Scientist: The target is a bacterial ester cyclase: MMSSSRNAEIVRDYHERVWVLDDLTAIDEHWSPSASVAVTGFDSSTLDAIRADAERYRGAFIDVDAQILDIIAEGDKVALHWRTSGRHVGPYGSVGATGRVITMEGMDIFRLADGLIVDCQSLWDGLSVYEQLGVLQYPE

The starting antibody Fv, numbered sequentially along each chain, is: VH: QVQLQQWGAGLLKPSETLSLTCAVYGGSIDDNFWSWIRQPPGKGLEWIGEILLGGITLYNPSLKSRVTMSVDTSKNQFSLKVSSVTAADTAVYFCARAKGNMFAMDVWGKGTTVTVSS VL: QSVLTQPPSASGTPGQRVSISCSGSSSNGKIVFVWWYQQLPGTAPKLLIFNKNNWPSGVPDRFSGSKSGTSASLAISGLRSEDEADYYCAAVFIGSPDTVFGTGTKVTVL

Folding the sequences together gives this model.
């Protein structure tokens, strides 16, 4: 059985390589081939969809500051609180590049087995991103 | 190594249009972002605007109504126009490369002195 | 209108540490990216430093920068006579596309 601190190190290495170092080979190294990812409000997706989402984010934003705010491991789970800032330089959904800078925060809960990520639940504030891009108005 | 050479008319009368050009050597204009900055005599730097990849332009809100920037990819050049100039537009004007990943202005032209007569 | 205020001047003797503040207001929002430029008399500005994961500037390690909320700071440790110049911060605030330059600081080596 892997220790929870070892699991936290694996998640930290994955996050740094993908989001700080732009090293997408870390996805193949740290994720189980049969792993699933869920973003709240969307269907579960496969490893190929994880890679596609990372590529889509990098096409929309230049990722210049990705931080781990907190990391907590217990049992086979790791919770990660992250913040990422970037400049909007490509399409983000139906929103064409605005040049605006944004900061987004989110939380992921990873589940690991035998040193591999087998499951992830991700939650982040998508509405705040659209507000920062200047495409939302709140009533009042 | 990218180098920038800039030129344009240095003496203008009020209401004329300022026109400056910046040529890019040692790199492709399509690979980077490009900025214009000005500095009035004895004063600080003021960002005028920036050209992003894909031809998207950003302008300082205080100047937006009078400023146009453009790219000529066939000449590897970008340019600035400021319409309806006044004495307040007297400054040294710089072009700069904004490095794509961070928008840092890491290469600067030598500056063009523009004087608008009072 | 977004403003970044710097002290007009700062000074030190060789070997000392000099810090330059770059102060925004709450109406600007948080600084997302920050840069520092050095300008020697009669020359164009030179990129000196930017955010700690922004690479590279070819700058001596005695220059360091930080940001917190609406403000930023540049520190020069081991001050040398060649550091005598004007220094400008520049920043982009959350939700904005605009680059805002600071008011500028003249550093004098005594």
């Amino acid at each position: 059985m892997m220790s929870s601190s070892r699991n936290a190190e694996i998640v930290r290495d994955y996050h740094e390589r993908v989001w700080v170092l732009d090293d997408l080979t870390a996805i193949d190294e740290h994720w189980s081939p049969s792993a699933s990812v869920a973003v709240t409000g969307f269907d579960s997706s496969t490893l190929d969809a994880i890679r596609a989402d990372a590529e889509r984010y990098r096409g929309a934003f230049i990722d210049v500051d990705a931080q781990i705010l907190d990391i907590i491991a217990e049992g086979d789970k790791v919770a990660l609180h992250w913040r990422t800032s970037g400049r909007h330089v490509g399409p983000y959904g139906s929103v064409g590049a605005t040049g605006r800078v944004i900061t987004m925060e989110g939380m992921d809960i990873f589940r690991l087995a035998d040193g591999l990520i087998v499951d992830c639940q991700s939650l982040w504030d998508g509405l705040s991103v659209y507000e920062q891009l200047g495409v939302l108005q709140y009533p009042e | 190594q990218v180098q920038l050479q800039q030129w344009g008319a240095g003496l203008l009368k009020p209401s004329e249009t300022l026109s400056l050009t910046c040529a890019v050597y040692g790199g492709s204009i399509d690979d980077n972002f490009w900025s214009w900055i000005r500095q009035p005599p004895g004063k600080g730097l003021e960002w005028i605007g920036e050209i992003l990849l894909g031809g998207i332009t950003l302008y300082n809100p205080s100047l937006k109504s009078r400023v146009t920037m453009s790219v000529d990819t066939s000449k590897n050049q970008f340019s600035l126009k400021v319409s309806s100039v006044t004495a307040a537009d007297t400054a040294v004007y710089f072009c700069a490369r904004a490095k794509g990943n961070m928008f840092a202005m890491d290469v600067w032209g030598k500056g063009t002195t523009v004087t608008v007569s009072s | 209108q977004s403003v970044l205020t710097q002290p007009p001047s700062a000074s030190g003797t060789p070997g000392q540490r000099v810090s330059i503040s770059c102060s925004g207001s709450s109406s600007n929002g948080k600084i997302v990216f920050v840069w520092w430029y050095q300008q020697l008399p009669g020359t164009a500005p030179k990129l000196l430093i930017f955010n700690k994961n922004n690479w590279p500037s070819g700058v001596p390690d005695r220059f360091s920068g930080s940001k917190s909320g609406t403000s930023a700071s540049l520190a020069i440790s081991g001050l040398r006579s060649e550091d005598e110049a004007d220094y400008y911060c520049a920043a982009v605030f959350i939700g904005s596309p605009d680059t805002v330059f600071g008011t500028g600081t003249k550093v004098t080596v005594l």

Colleague: All the structures and outcomes here are computed, and none has been checked by experiment.

Scientist: What does VL I94P do?

Colleague: The modelled interaction gets much weaker. VL Ile94, in CDR-L3, rests against target Gln132, and with proline the antibody has no reliable placement. Proline restricts the backbone, so it may distort the neighbouring stretch, where VL Gly95 and Ser96 hydrogen-bond to the backbone of target Val101.

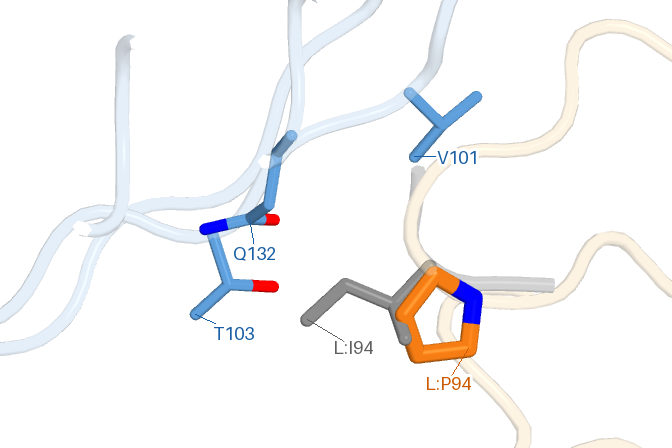
VL I94P is shown with the old side chain in gray, the new one in orange, and target Val101, Thr103 and Gln132 in blue. The close-ups each come from a single predicted structure, whose polar contacts are dashed; only those that persist from model to model count as bonds in the text.

Scientist: And VH F103L, in CDR-H3?

Colleague: Predicted affinity is about the same, so the starting design remains the current lead. Like phenylalanine, leucine lies against target Ile62 and Arg87, and its backbone adds a hydrogen bond to target Asp63. The aromatic ring seems dispensable.

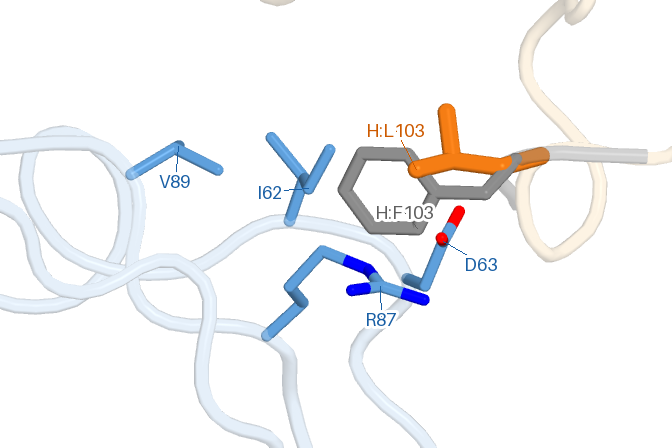
VH F103L is shown with target Ile62, Asp63, Arg87 and Val89.

Scientist: How does the VL S96V mutant fare?

Colleague: The predicted effect is strongly negative. VL Ser96 pairs backbone to backbone with Val101 in a target strand, while the mutant has no dependable binding geometry. Valine has the same backbone groups, but its branched, nonpolar side chain may disfavor the loop shape that aligns them.

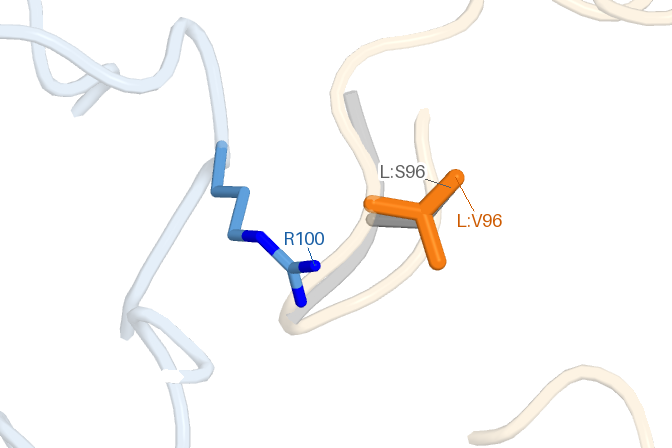
VL S96V appears beside target Arg100.

Scientist: What about its neighbour, with VL P97W?

Colleague: The modelled interface holds steady, and the swap is not carried forward. Tryptophan keeps proline's backbone hydrogen bond to target Arg87 and its contacts with target Gly99 and Arg100. The much larger side chain apparently fits, but finds no new partner.

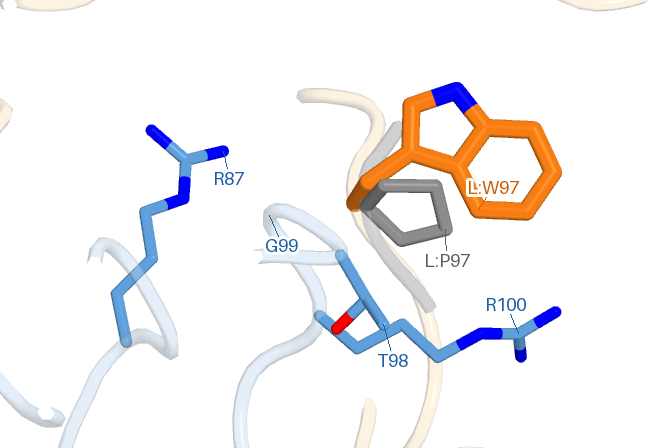
VL P97W is drawn with target Arg87, Thr98, Gly99 and Arg100.

Scientist: Does VL N54Y, in CDR-L2, change anything?

Colleague: The predicted effect is neutral, so asparagine stays. Neither residue makes lasting contact with the target, which probably explains the tolerance. Elsewhere, VH Phe103 gains contact with target Asp63, without evident benefit.

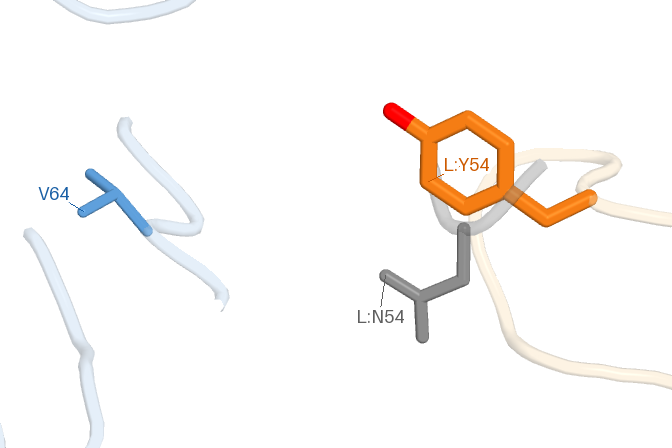
VL N54Y is shown with target Val64.

Scientist: What happens with VL V92W?

Colleague: It is expected to reduce affinity sharply. VL Val92 in CDR-L3 sits against target Val101, as do VL Val32 and Phe33 from CDR-L1. With tryptophan, the complex cannot be placed with confidence. A bulky indole plausibly overcrowds this hydrophobic cluster.

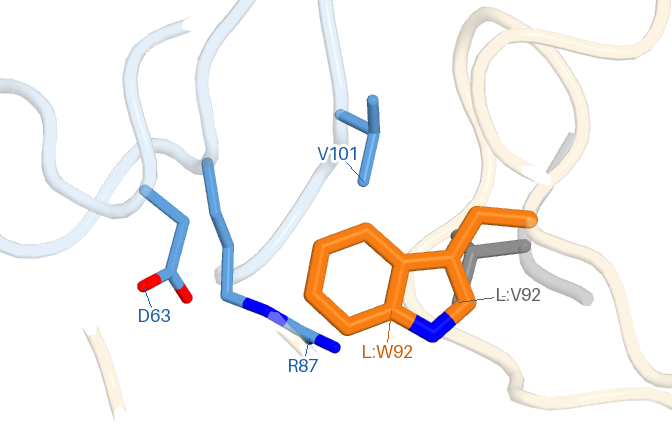
VL V92W appears with target Asp63, Arg87 and Val101.

Scientist: And VL P97L?

Colleague: The modelled interface deteriorates severely. Proline's contacts with target Arg87, Gly99 and Arg100 give way to an uncertain arrangement. Because tryptophan is tolerated here, neither extra bulk nor loss of the proline ring is a sufficient reason, and the contacts leave the difference unexplained.

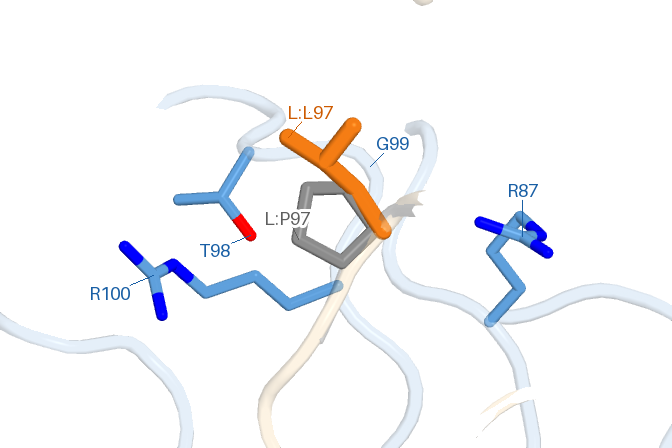
VL P97L is drawn with target Arg87, Thr98, Gly99 and Arg100.

Scientist: What if VH G100H and VL I94T come together?

Colleague: Predicted affinity is lower. In the current lead, VH Gly100 in CDR-H3 only grazes target Ile62, and VL Ile94 meets target Gln132. The mutant has no trustworthy placement. Histidine could constrain a flexible loop, and threonine offers less nonpolar surface, but the two effects cannot be separated.

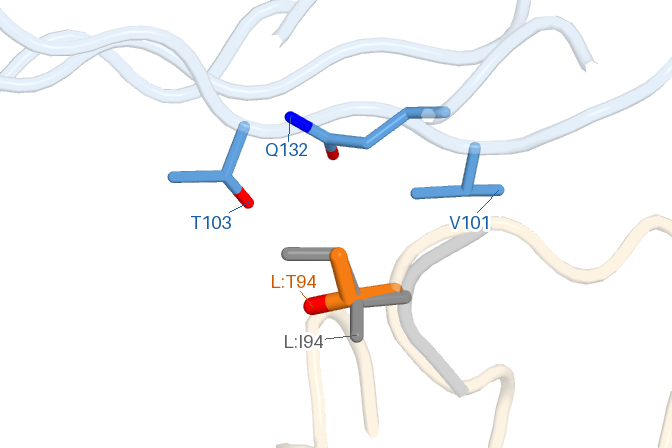
VL I94T is shown with target Val101, Thr103 and Gln132.

Scientist: How about VL I94Y on its own?

Colleague: The modelled interaction becomes far weaker, leaving the starting design as the current lead. Isoleucine fits against target Gln132, whereas tyrosine yields no convincing bound arrangement. Its long aromatic side chain may be a poor match for a site that suits a compact aliphatic group.

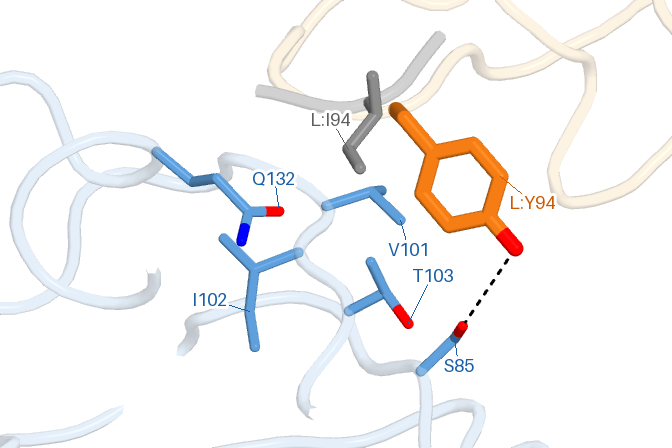
VL I94Y appears with target Ser85, Val101, Ile102, Thr103 and Gln132.

Scientist: What comes of pairing VH I56L with VH F103I?

Colleague: The modelled interface improves, and this mutant becomes the current lead. In CDR-H2, VH Leu56 keeps isoleucine's contact with target Ala97 and also reaches Thr98. VH Ile103 stays against target Arg87 but trades Ile62 for Asp63, which it both touches and hydrogen-bonds through its backbone. VH Glu50 also gains a salt bridge to target Arg87. The reshaped side chains may let VH settle more snugly, though neither swap can be credited alone.

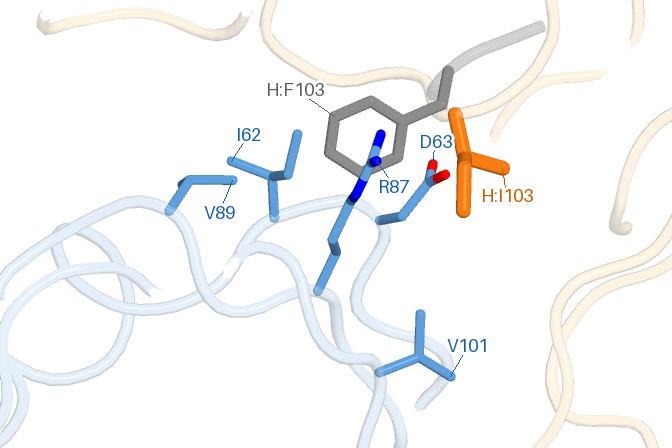
VH F103I is drawn with target Ile62, Asp63, Arg87, Val89 and Val101.

Scientist: From there, what does VH I103N do?

Colleague: Predicted affinity hardly moves, and isoleucine stays. Asparagine keeps the backbone hydrogen bond to target Asp63 but gives up the packing against Asp63 and Arg87. The VH Glu50 salt bridge also goes, as do the VH Leu56 contacts with target Ala97 and Thr98. That suggests these contacts are not essential, while the backbone bond can survive a change of side chain.

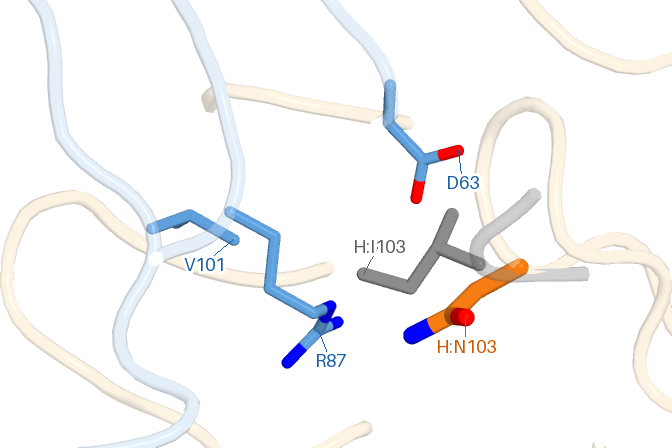
VH I103N is shown with target Asp63, Arg87 and Val101.

Scientist: And VH L58S, in CDR-H2?

Colleague: The modelled interaction is about as strong as before, so the current lead stands. Leucine only brushes target Arg87, Thr98 and Gly99, and the smaller serine makes no persistent contact. There is probably little packing to lose.

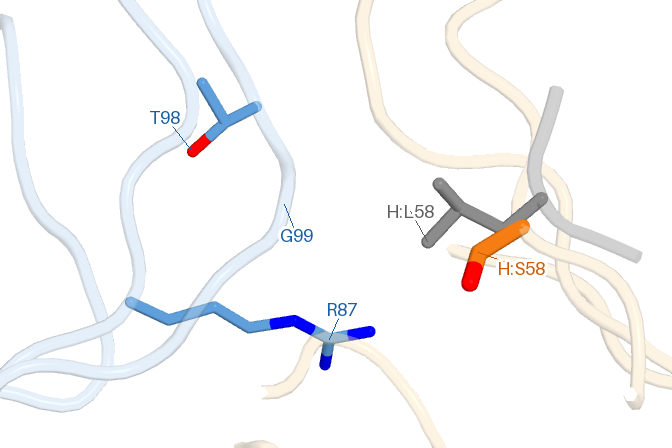
VH L58S appears with target Arg87, Thr98 and Gly99.

Scientist: What about VH L53Q, in the same loop?

Colleague: This swap is expected to enhance affinity, and it joins the current lead. Leucine has no stable partner on the target, whereas glutamine lies against Val89 in a target loop. Its longer reach may provide that contact while its polar amide remains comfortable in water.

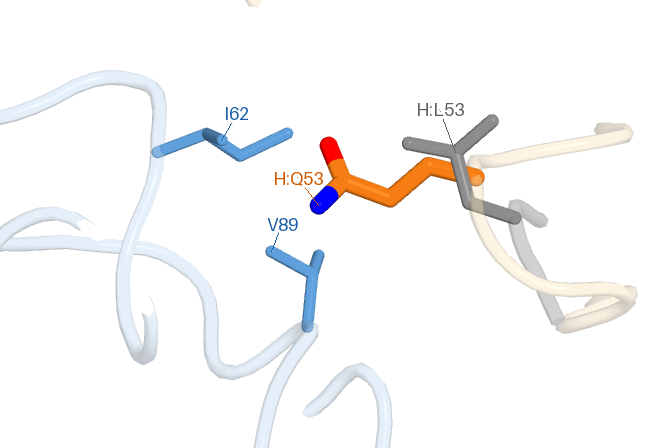
VH L53Q is drawn with target Ile62 and Val89.

Scientist: How does VL I94V compare?

Colleague: Predicted affinity is essentially unchanged, and isoleucine is retained. Valine preserves the contact with target Gln132, and VH Leu58 now rests against target Gly99. Valine is nonpolar and beta-branched like isoleucine, which seems to be enough here.

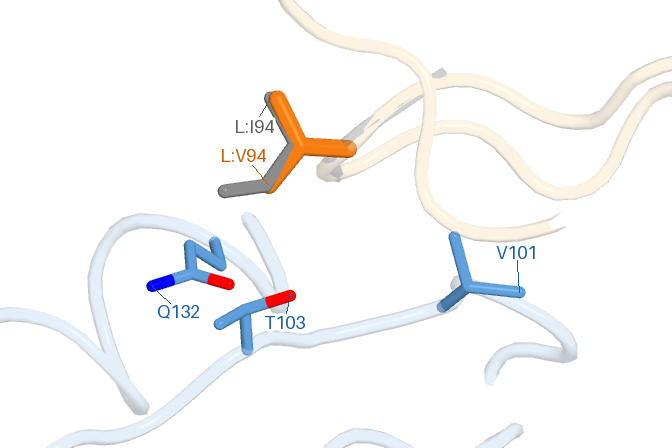
VL I94V is shown with target Val101, Thr103 and Gln132.

Scientist: And VL I94D?

Colleague: Here the predicted effect is heavily negative. Where isoleucine sits against target Gln132, aspartate only skims Val101, Thr103 and Gln132. The likely costs are lost nonpolar packing and a carboxylate partly shielded from water without a compensating partner.

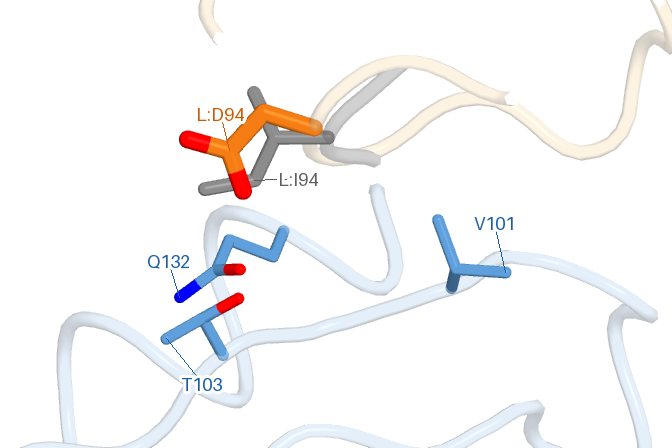
VL I94D appears with target Val101, Thr103 and Gln132.

Scientist: What does VH F33R do, in CDR-H1?

Colleague: Predicted affinity is higher, making this mutant the current lead. Phenylalanine's hydrophobic contact with target Ile62 is replaced by a salt bridge from arginine to target Asp63. The new positive charge also lies near target Arg87, but the attraction apparently outweighs that repulsion.

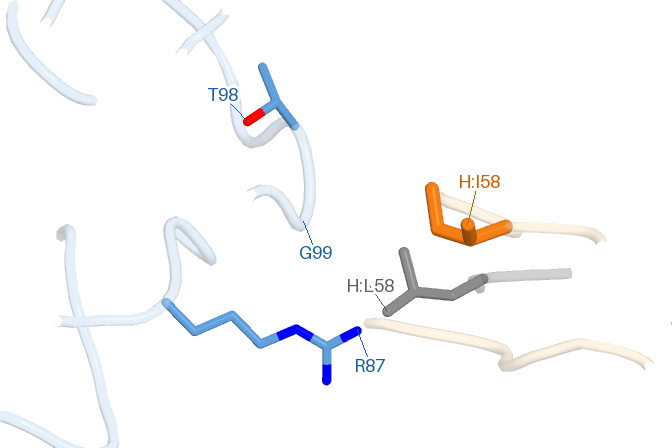
VH L58I is drawn with target Arg87, Thr98 and Gly99.

Scientist: That arginine mutant belongs after VH L58I in the series. How does L58I fare on the lead that still has VH Phe33?

Colleague: Its predicted effect is neutral. Leucine's glancing contacts with target Arg87, Thr98 and Gly99 shrink to a light touch on Thr98, so side-chain shape seems to matter little here. VH Leu58 stays, and VH F33R is made on that background.

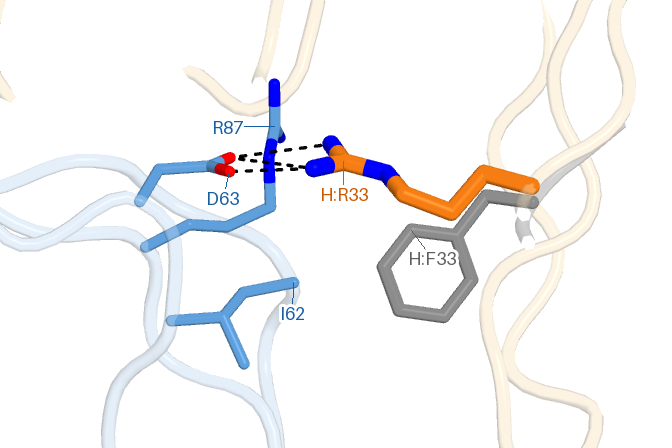
VH F33R is shown with target Ile62, Asp63 and Arg87.

Scientist: Which design comes out best overall?

Colleague: The one carrying VH F33R, L53Q, I56L and F103I, with VL unchanged. Its modelled interaction is far stronger than that of the starting design, though confidence in the predicted interface is moderate. Its sequence is: VH: QVQLQQWGAGLLKPSETLSLTCAVYGGSIDDNRWSWIRQPPGKGLEWIGEILQGGLTLYNPSLKSRVTMSVDTSKNQFSLKVSSVTAADTAVYFCARAKGNMIAMDVWGKGTTVTVSS VL: QSVLTQPPSASGTPGQRVSISCSGSSSNGKIVFVWWYQQLPGTAPKLLIFNKNNWPSGVPDRFSGSKSGTSASLAISGLRSEDEADYYCAAVFIGSPDTVFGTGTKVTVL

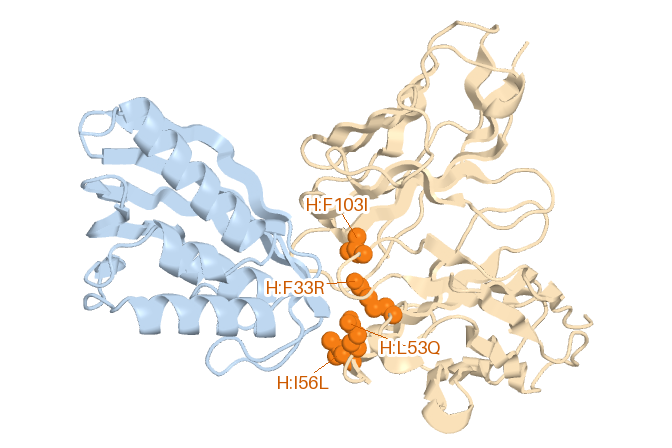
The whole final complex is shown with the target in pale blue, the binder in pale orange, and side chains that differ from the start as orange spheres.

Scientist: So what does this target want from a binder?

Colleague: The predictions favor an intact CDR-L3, with VL Gly95 and Ser96 paired to the backbone of target Val101, and VL Val32, Phe33 and Val92 gathered around that residue. At VL position 94, they favor isoleucine or valine against target Gln132, and disfavor proline, tyrosine and aspartate. They also argue against VL Trp92, Val96 and Leu97, although tryptophan can stand in for VL Pro97.

On VH, they favor Arg33 opposite target Asp63, which also takes backbone hydrogen bonds from VH Met102 and Ile103. They prefer glutamine to leucine at VH position 53, and favor VH Leu56 and Ile103 as a pair. The reasons there are less certain, since in the final complex it is VH Leu56 that meets target Val89, rather than Gln53. VH positions 58 and 103 tolerate both aliphatic and small polar side chains.